# Antibody variants against a TfoX/Sxy family protein

The starting design is an antibody Fv that sits against strands and loops of a TfoX/Sxy family protein from Acidimicrobiia.

Starting design: VH: QVQLVQSGAEVKKPGASVKVSCKASGYTFTDALINWMRQAPGQGLEWMGWIFPNDNLTTYADKFQGRVTFTLDTSISTAYMELSRLRSDDTAVYYCARQDVEDDKLALDKWGQGTLVTVSS VL: DVVMTQSPLSLPVTLGQPASISCRSSQSVQEPGGYNLLHWYLQKPGQSPQLLIYLASNRAWGVPDRFSGSGSGTDFTLKISRVEAEDVGVYYCMQNMYKPDTFGQGTKLEIK

Target: MGEKGARTTGDAAAAAEHLVDALQSLGAVRSKKMFGGFGIFCDDVMFGLVDSAGAGFFRAADEQIADLEAKGSVGHGRMPYWSISQSELGDEDALMARASVALETARAAKKK

Co-folded model of the target and the binder:
């Protein structure tokens, strides 16, 4: 079972669609199949990722990492993206706040 | 047809820097990672890091952090690897390789021909 | 770092006979969605490496079906059902689950 307590289904497309829908107030948010899962973009700037198992990640700035780890977030392992918790997915304000920082971080990196 | 063409062999003295180019063709340059590896004479392969042309995101192996810089010129679909403060054990063939991230491969599916960098007094 | 250990390091084979190369990782290279981030490359004499097998078991474009890969987690095998003269070279396994990406030491296949 496990349906209510986990994003363990492996349905990456559904998870990406959910994030895109939830984040529309940021701007032109879309997904694109990448990295074995999906990249999440706003105006062609990648700031999020859904892996092949359907787990979501946001781009994290270096100064966020200690706080994210303390809250149980895990790094993607290969990219500076850190996991989105189930509690964050269920809290629209927390999700949006996290996403906004991720997008600004990604925009700053692209300008370099 | 996907190709990665690297710059020619270099001879450098200890303490110098080297900049190797990798010109990509046959695919959309911003849709894949460019990885850099090296291979000392008679030795195995060593990963140095990658750059994502989409947003200039770089990842360096800790061993090279502070000595290596990856850069791009997207107008000519070219990646560069610069290694500074060279020493004799940096003598190696340096490779660029594409990691296609739009497929589920996630592997290094195209490699450049290699660039020999010789560091000697 | 994830250590990739290949065996044997030297593999003399009679033409037409099978060959088998083992690759073990010091920790699992299976990502949460089930992909094994383990790839095999062949470096023929005087050439750059070329991709043979990706994600443990998938043949790259143009690779003959006498090559096959298997394994999961920490234990992987590359098999050649009938060795041909063009198969001479050094075989490397590689993981890109954890930073830094790491290669095995290489297995030199020669015709005896």

All structures here are predicted, and the binding outcomes are calculated from them, not measured. Numbering is sequential along each chain, and binder residues are marked VH or VL.

VH F52, V101 and L106 gather around target F35, while VH W50 and L57 rest on target M79 and P80. Salt bridges link VH D31 and E102 to target K32, VH D104 to target K33, VH D55 to target R59, and VL D101 to target R78. VL E31 and Y35 meet target S52.

## Variant 1

Q: What does VH L57→Q do to the starting design?

A: Predicted binding is unchanged, so the start remains the running best. Glutamine lies against target P80 as leucine did, suggesting that this CDR-H2 contact tolerates a polar side chain.

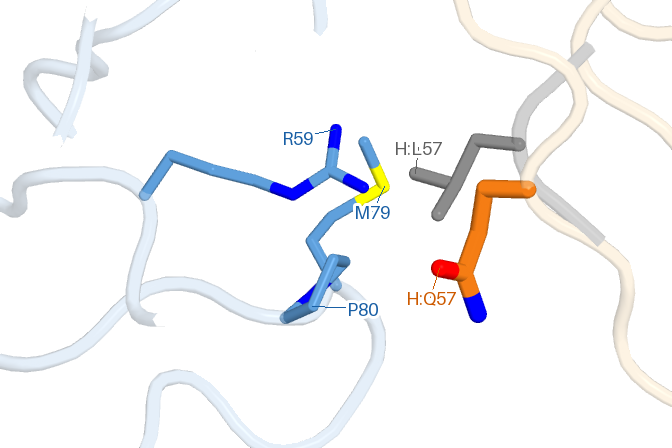
VH L57→Q, old side chain gray and new orange, with target R59, M79 and P80 in blue. The close-ups each come from a single predicted structure, whose polar contacts are dashed; some don't hold up in repeat predictions, and the text doesn't count them.

## Variant 2

Q: How does VH L33→Y fare?

A: It is expected to hurt. The CDR-H1 leucine only grazes target F35, and with tyrosine the complex cannot be modelled reliably. The ring may be too bulky here.

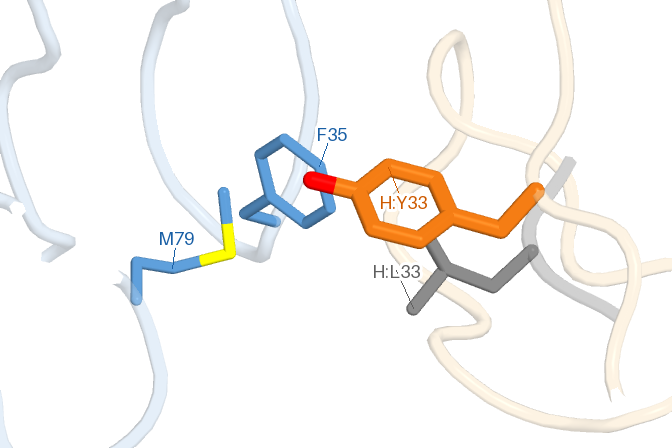
VH L33→Y beside target F35 and M79.

## Variant 3

Q: What follows from VH W50→H + VL G33→L?

A: Predicted binding is greatly reduced. VH W50 covered target M79, and VL G33 brushed target S52 and A53; the variant's placement is uncertain. A smaller ring against methionine or crowding at the former glycine could be responsible.

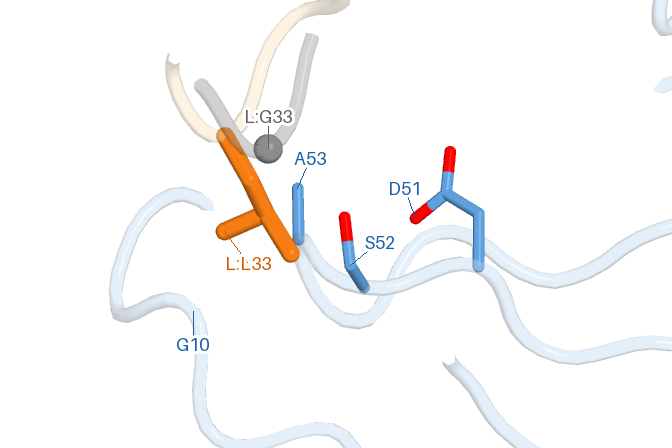
VL G33→L, overlaid on the earlier pose, near target D51, S52 and A53.

## Variant 4

Q: How does VH F52→Y + VH N54→M compare?

A: The calculation has no clear preference, and neither substitution is kept. Either ring at VH 52 contacts target M34 and F35, while VH M54, like asparagine, only skims target F41, D44 and K110. Added packing by VH L33 and VL Y35 brings no evident benefit.

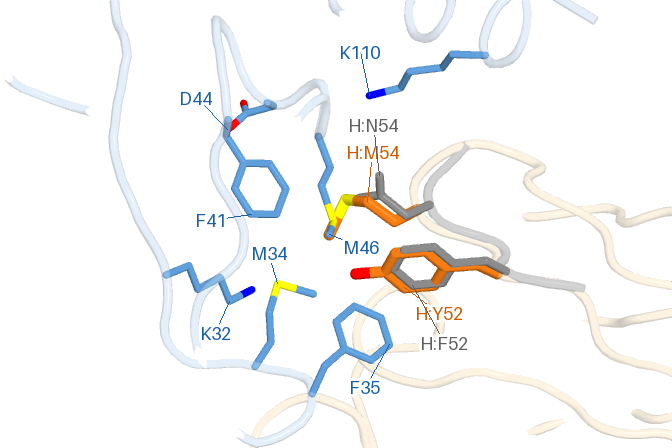
VH F52→Y + VH N54→M with target M34, F35, F41, D44 and K110.

## Variant 5

Q: What is expected of VL G33→K + VL N96→D?

A: The pair is strongly disfavored and yields no dependable pose. VL G33 lay lightly against target S52 and A53, and VL N96 made a backbone hydrogen bond to target R78. Either substitution might disturb its loop.

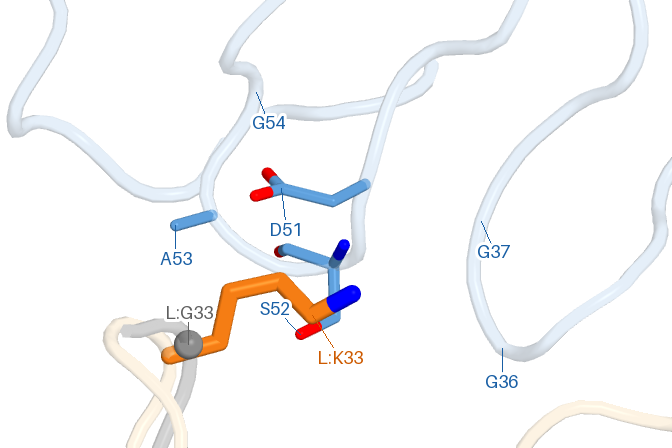
VL G33→K, overlaid on the earlier pose, near target G36, D51, S52 and A53.

## Variant 6

Q: What effect does VH D55→S have?

A: Predicted binding is reduced, and the pose becomes uncertain. The CDR-H2 aspartate formed a salt bridge with target R59. Neutral serine cannot replace that charge pairing, which probably explains the loss.

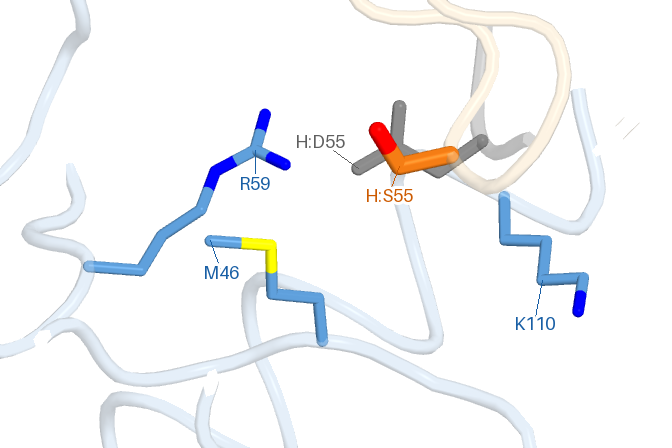
VH D55→S with target M46, R59 and K110.

## Variant 7

Q: Where does VH N54→Y + VL M97→L rank?

A: Predicted binding is improved, making this the running best. Where asparagine made glancing contact, VH Y54 packs against target F41, D44 and K110 and hydrogen-bonds to the D44 backbone. VL 97 still scarcely reaches target R78.

Elsewhere, VH L33 settles onto target F35 and VH T59 bonds to the target R78 backbone, while VH D31 loses its salt bridge. Tyrosine's ring and hydroxyl seem the likelier cause, though the substitutions are not separated.

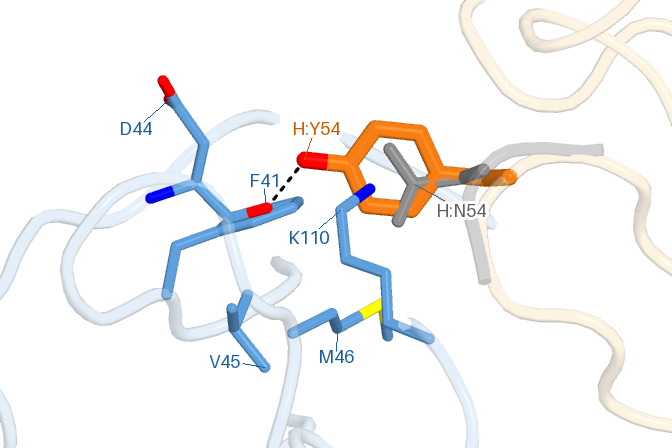
VH N54→Y with target F41, D44 and K110.

## Variant 8

Q: What happens with VH V101→L?

A: It is expected to hurt badly. The CDR-H3 valine nestled against target M34 and F35, with a backbone-to-backbone hydrogen bond to F35. Leucine gives no trustworthy pose; its extra reach may hold the backbones apart.

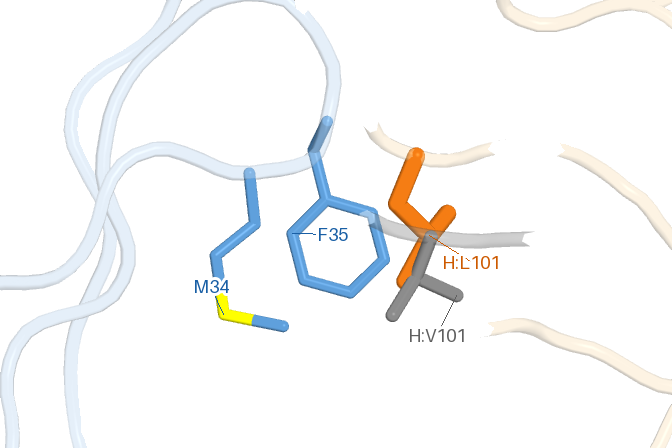
VH V101→L beside target M34 and F35.

## Variant 9

Q: How does VH Q99→I + VL G33→P fare?

A: Predicted binding is essentially unchanged, and the running best stands. VH 99 loses a faint contact with target R78, VL 33 its backbone hydrogen bond to target S52, and VH D55 its packing on target K110. These contacts appear dispensable in this variant.

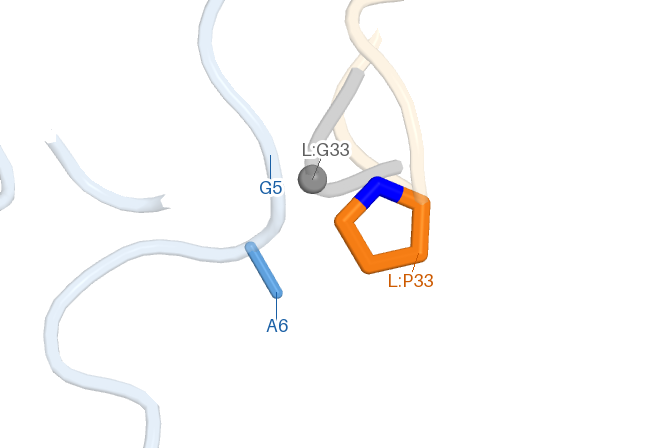
VL G33→P near target G5 and A6, with the old binder overlaid on the new pose.

## Variant 10

Q: What does VL E31→D do?

A: The calculation favors it, and it joins the running best. Both acids hydrogen-bond from CDR-L1 to target S52, so the contacts do not explain the gain. Shorter aspartate may give up less freedom in forming that bond.

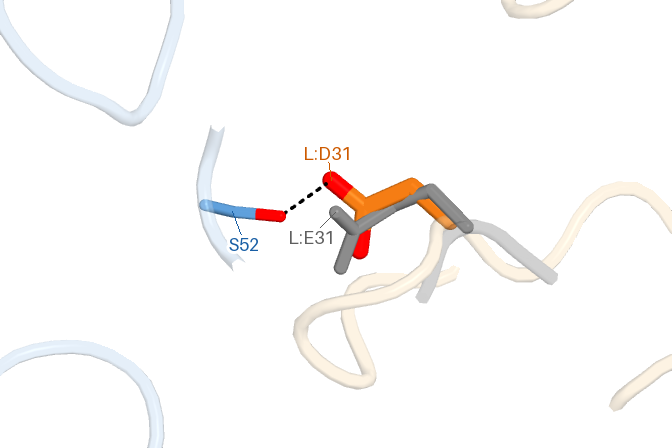
VL E31→D beside target S52.

## Variant 11

Q: What follows from VH D55→S + VH L106→Y?

A: Predicted binding is sharply reduced. VH 55 loses its salt bridge to target R59 and most of its contact with target K110. VH 106, previously against target F35 and G36, now packs only on F35 and bonds to its backbone.

The pose shifts, and VH Y54 gains a hydrogen bond to target R30. Serine alone was disfavored earlier; the bulky tyrosine may add to that cost.

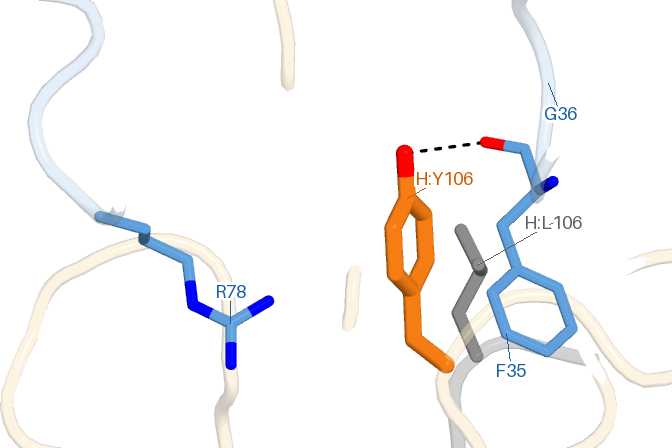
VH L106→Y with target F35, G36 and R78.

## Variant 12

Q: How does VH V101→I + VL G33→H compare?

A: It is heavily disfavored. Isoleucine retains valine's contacts and, along with VH D103, gains a backbone bond to target G36. VL 33 trades its bond to target S52 for one to target D51, and packs against D51 and A53.

However, VL D31 and Y35 release target S52, and VH E102 stops packing on target K32. These losses may outweigh the gains, but neither substitution can be singled out.

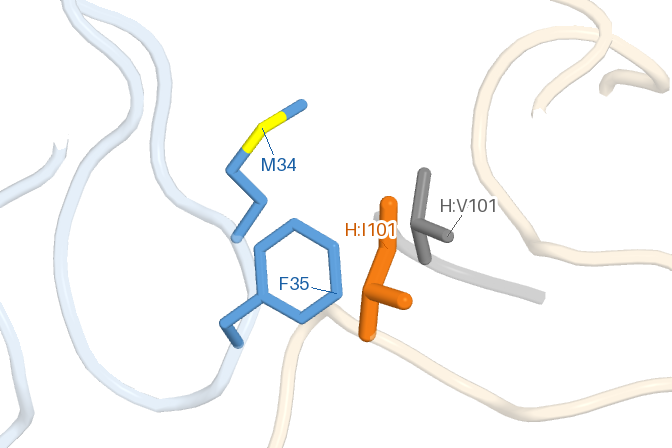
VH V101→I beside target M34 and F35.

## Variant 13

Q: What is expected of VH A32→S?

A: Predicted binding stays about the same, so alanine remains. Neither side chain at this CDR-H1 position touches the target consistently, which may explain the tolerance.

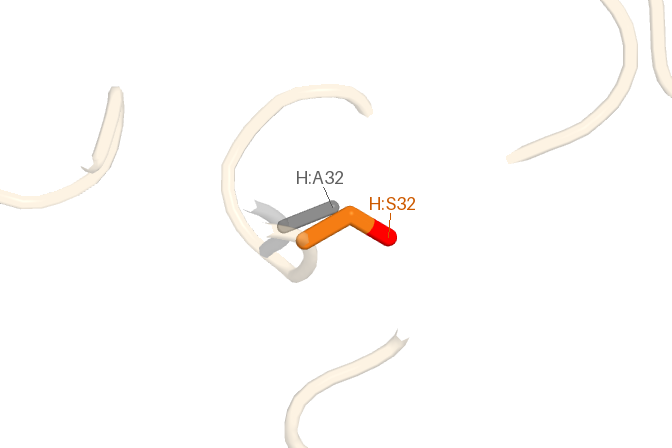
VH A32→S, with no target residue close enough to draw.

## Variant 14

Q: What effect does VH V101→F have?

A: A large drop in binding is predicted. Phenylalanine still meets target M34 and F35, but valine's backbone bond to F35 is gone, as is VH E102's packing on target K32. As with leucine, the side chain seems too large.

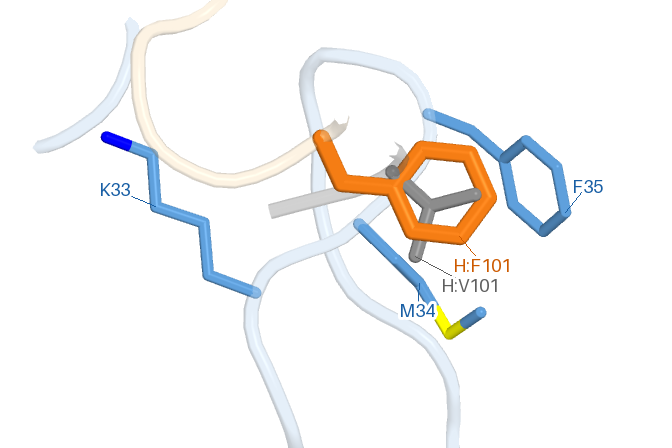
VH V101→F near target K33, M34 and F35, with the old binder overlaid on the new pose.

## Variant 15

Q: Where does VH F52→D rank?

A: The calculation strongly disfavors it and finds no convincing pose. Phenylalanine covered the nonpolar side chains of target M34 and F35, a surface that probably suits a small, charged residue poorly.

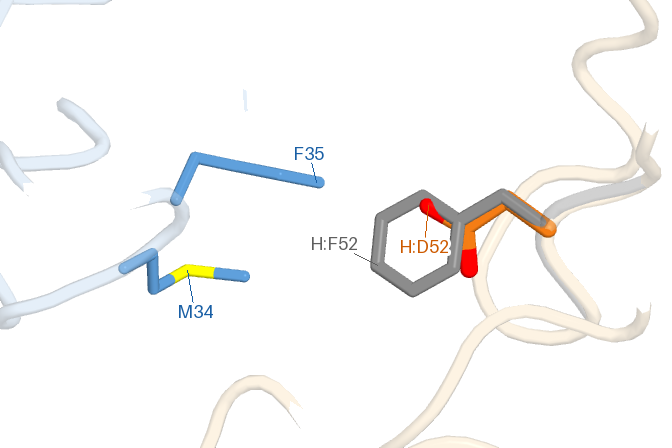
VH F52→D, overlaid on the earlier pose, beside target M34 and F35.

## Variant 16

Q: What happens with VH I34→M + VH Y54→N?

A: Predicted binding is reduced. VH 34 has no stable target contact either way. VH 54 loses its packing on target F41 and D44 and its bond to the D44 backbone, leaving only hydrogen bonding to target K110. Together with variant 7, this points to tyrosine's value without isolating it.

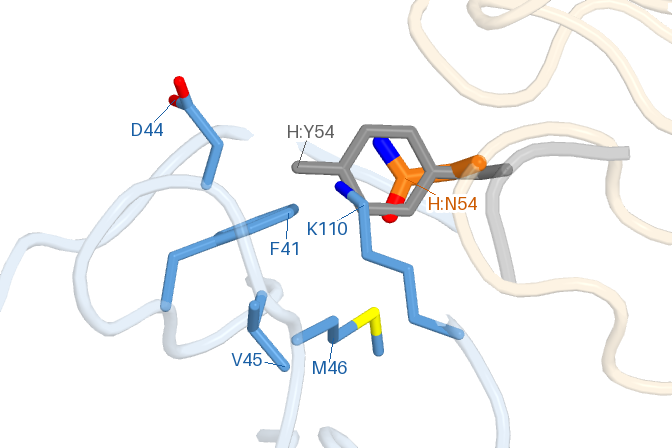
VH Y54→N with target F41, D44 and K110.

## Variant 17

Q: How does VH L108→I fare?

A: It is expected to help and is carried forward. Neither residue at this CDR-H3 position steadily contacts the target, though VL Y35 now packs on target G5. The effect may be indirect, through loop shape or VH–VL packing.

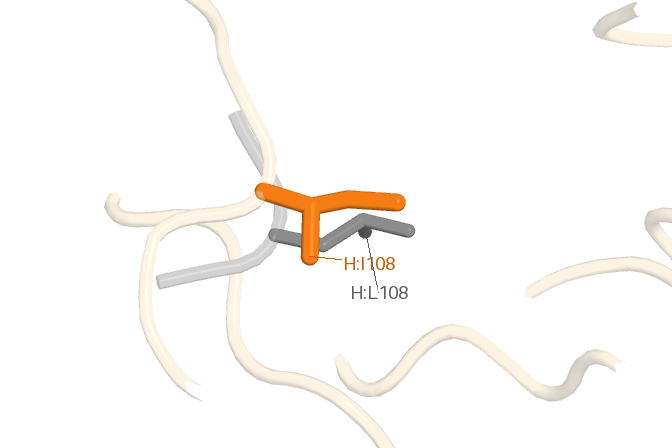
VH L108→I, with no target residue close enough to draw.

## The overall best design

Variant 17 ranks highest, carrying VH N54→Y + VH L108→I + VL E31→D + VL M97→L. Its predicted binding is greatly improved over the start, and its interface is modelled with confidence.

Final design: VH: QVQLVQSGAEVKKPGASVKVSCKASGYTFTDALINWMRQAPGQGLEWMGWIFPYDNLTTYADKFQGRVTFTLDTSISTAYMELSRLRSDDTAVYYCARQDVEDDKLAIDKWGQGTLVTVSS VL: DVVMTQSPLSLPVTLGQPASISCRSSQSVQDPGGYNLLHWYLQKPGQSPQLLIYLASNRAWGVPDRFSGSGSGTDFTLKISRVEAEDVGVYYCMQNLYKPDTFGQGTKLEIK

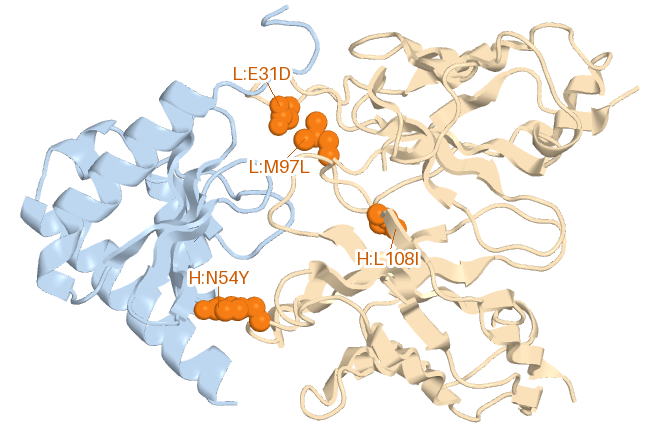
The final complex, target pale blue and binder pale orange, with side chains that differ from the start as orange spheres.

## What this target wants

The predictions favor a close nonpolar fit around target M34 and F35: an aromatic ring at VH 52, compact valine at VH 101 with its backbone bond, and leucines at VH 33 and 106. Nearby, the best design sets VH W50 on target M79 and VH Y54 on target F41 and D44.

Among polar contacts, the calculation prefers aspartate at VH 55, near target R59, and at VL 31, facing target S52. Target R78 is held by a salt bridge from VL D101 and hydrogen bonds from VL N96 and VH T59.

The predictions argue against enlarging VH 33 or 101, putting aspartate at VH 52, or replacing VH D55 with serine. Large residues at VL 33, histidine at VH 50, tyrosine at VH 106 and aspartate at VL 96 also deserve caution, though each appears only in a disfavored pair.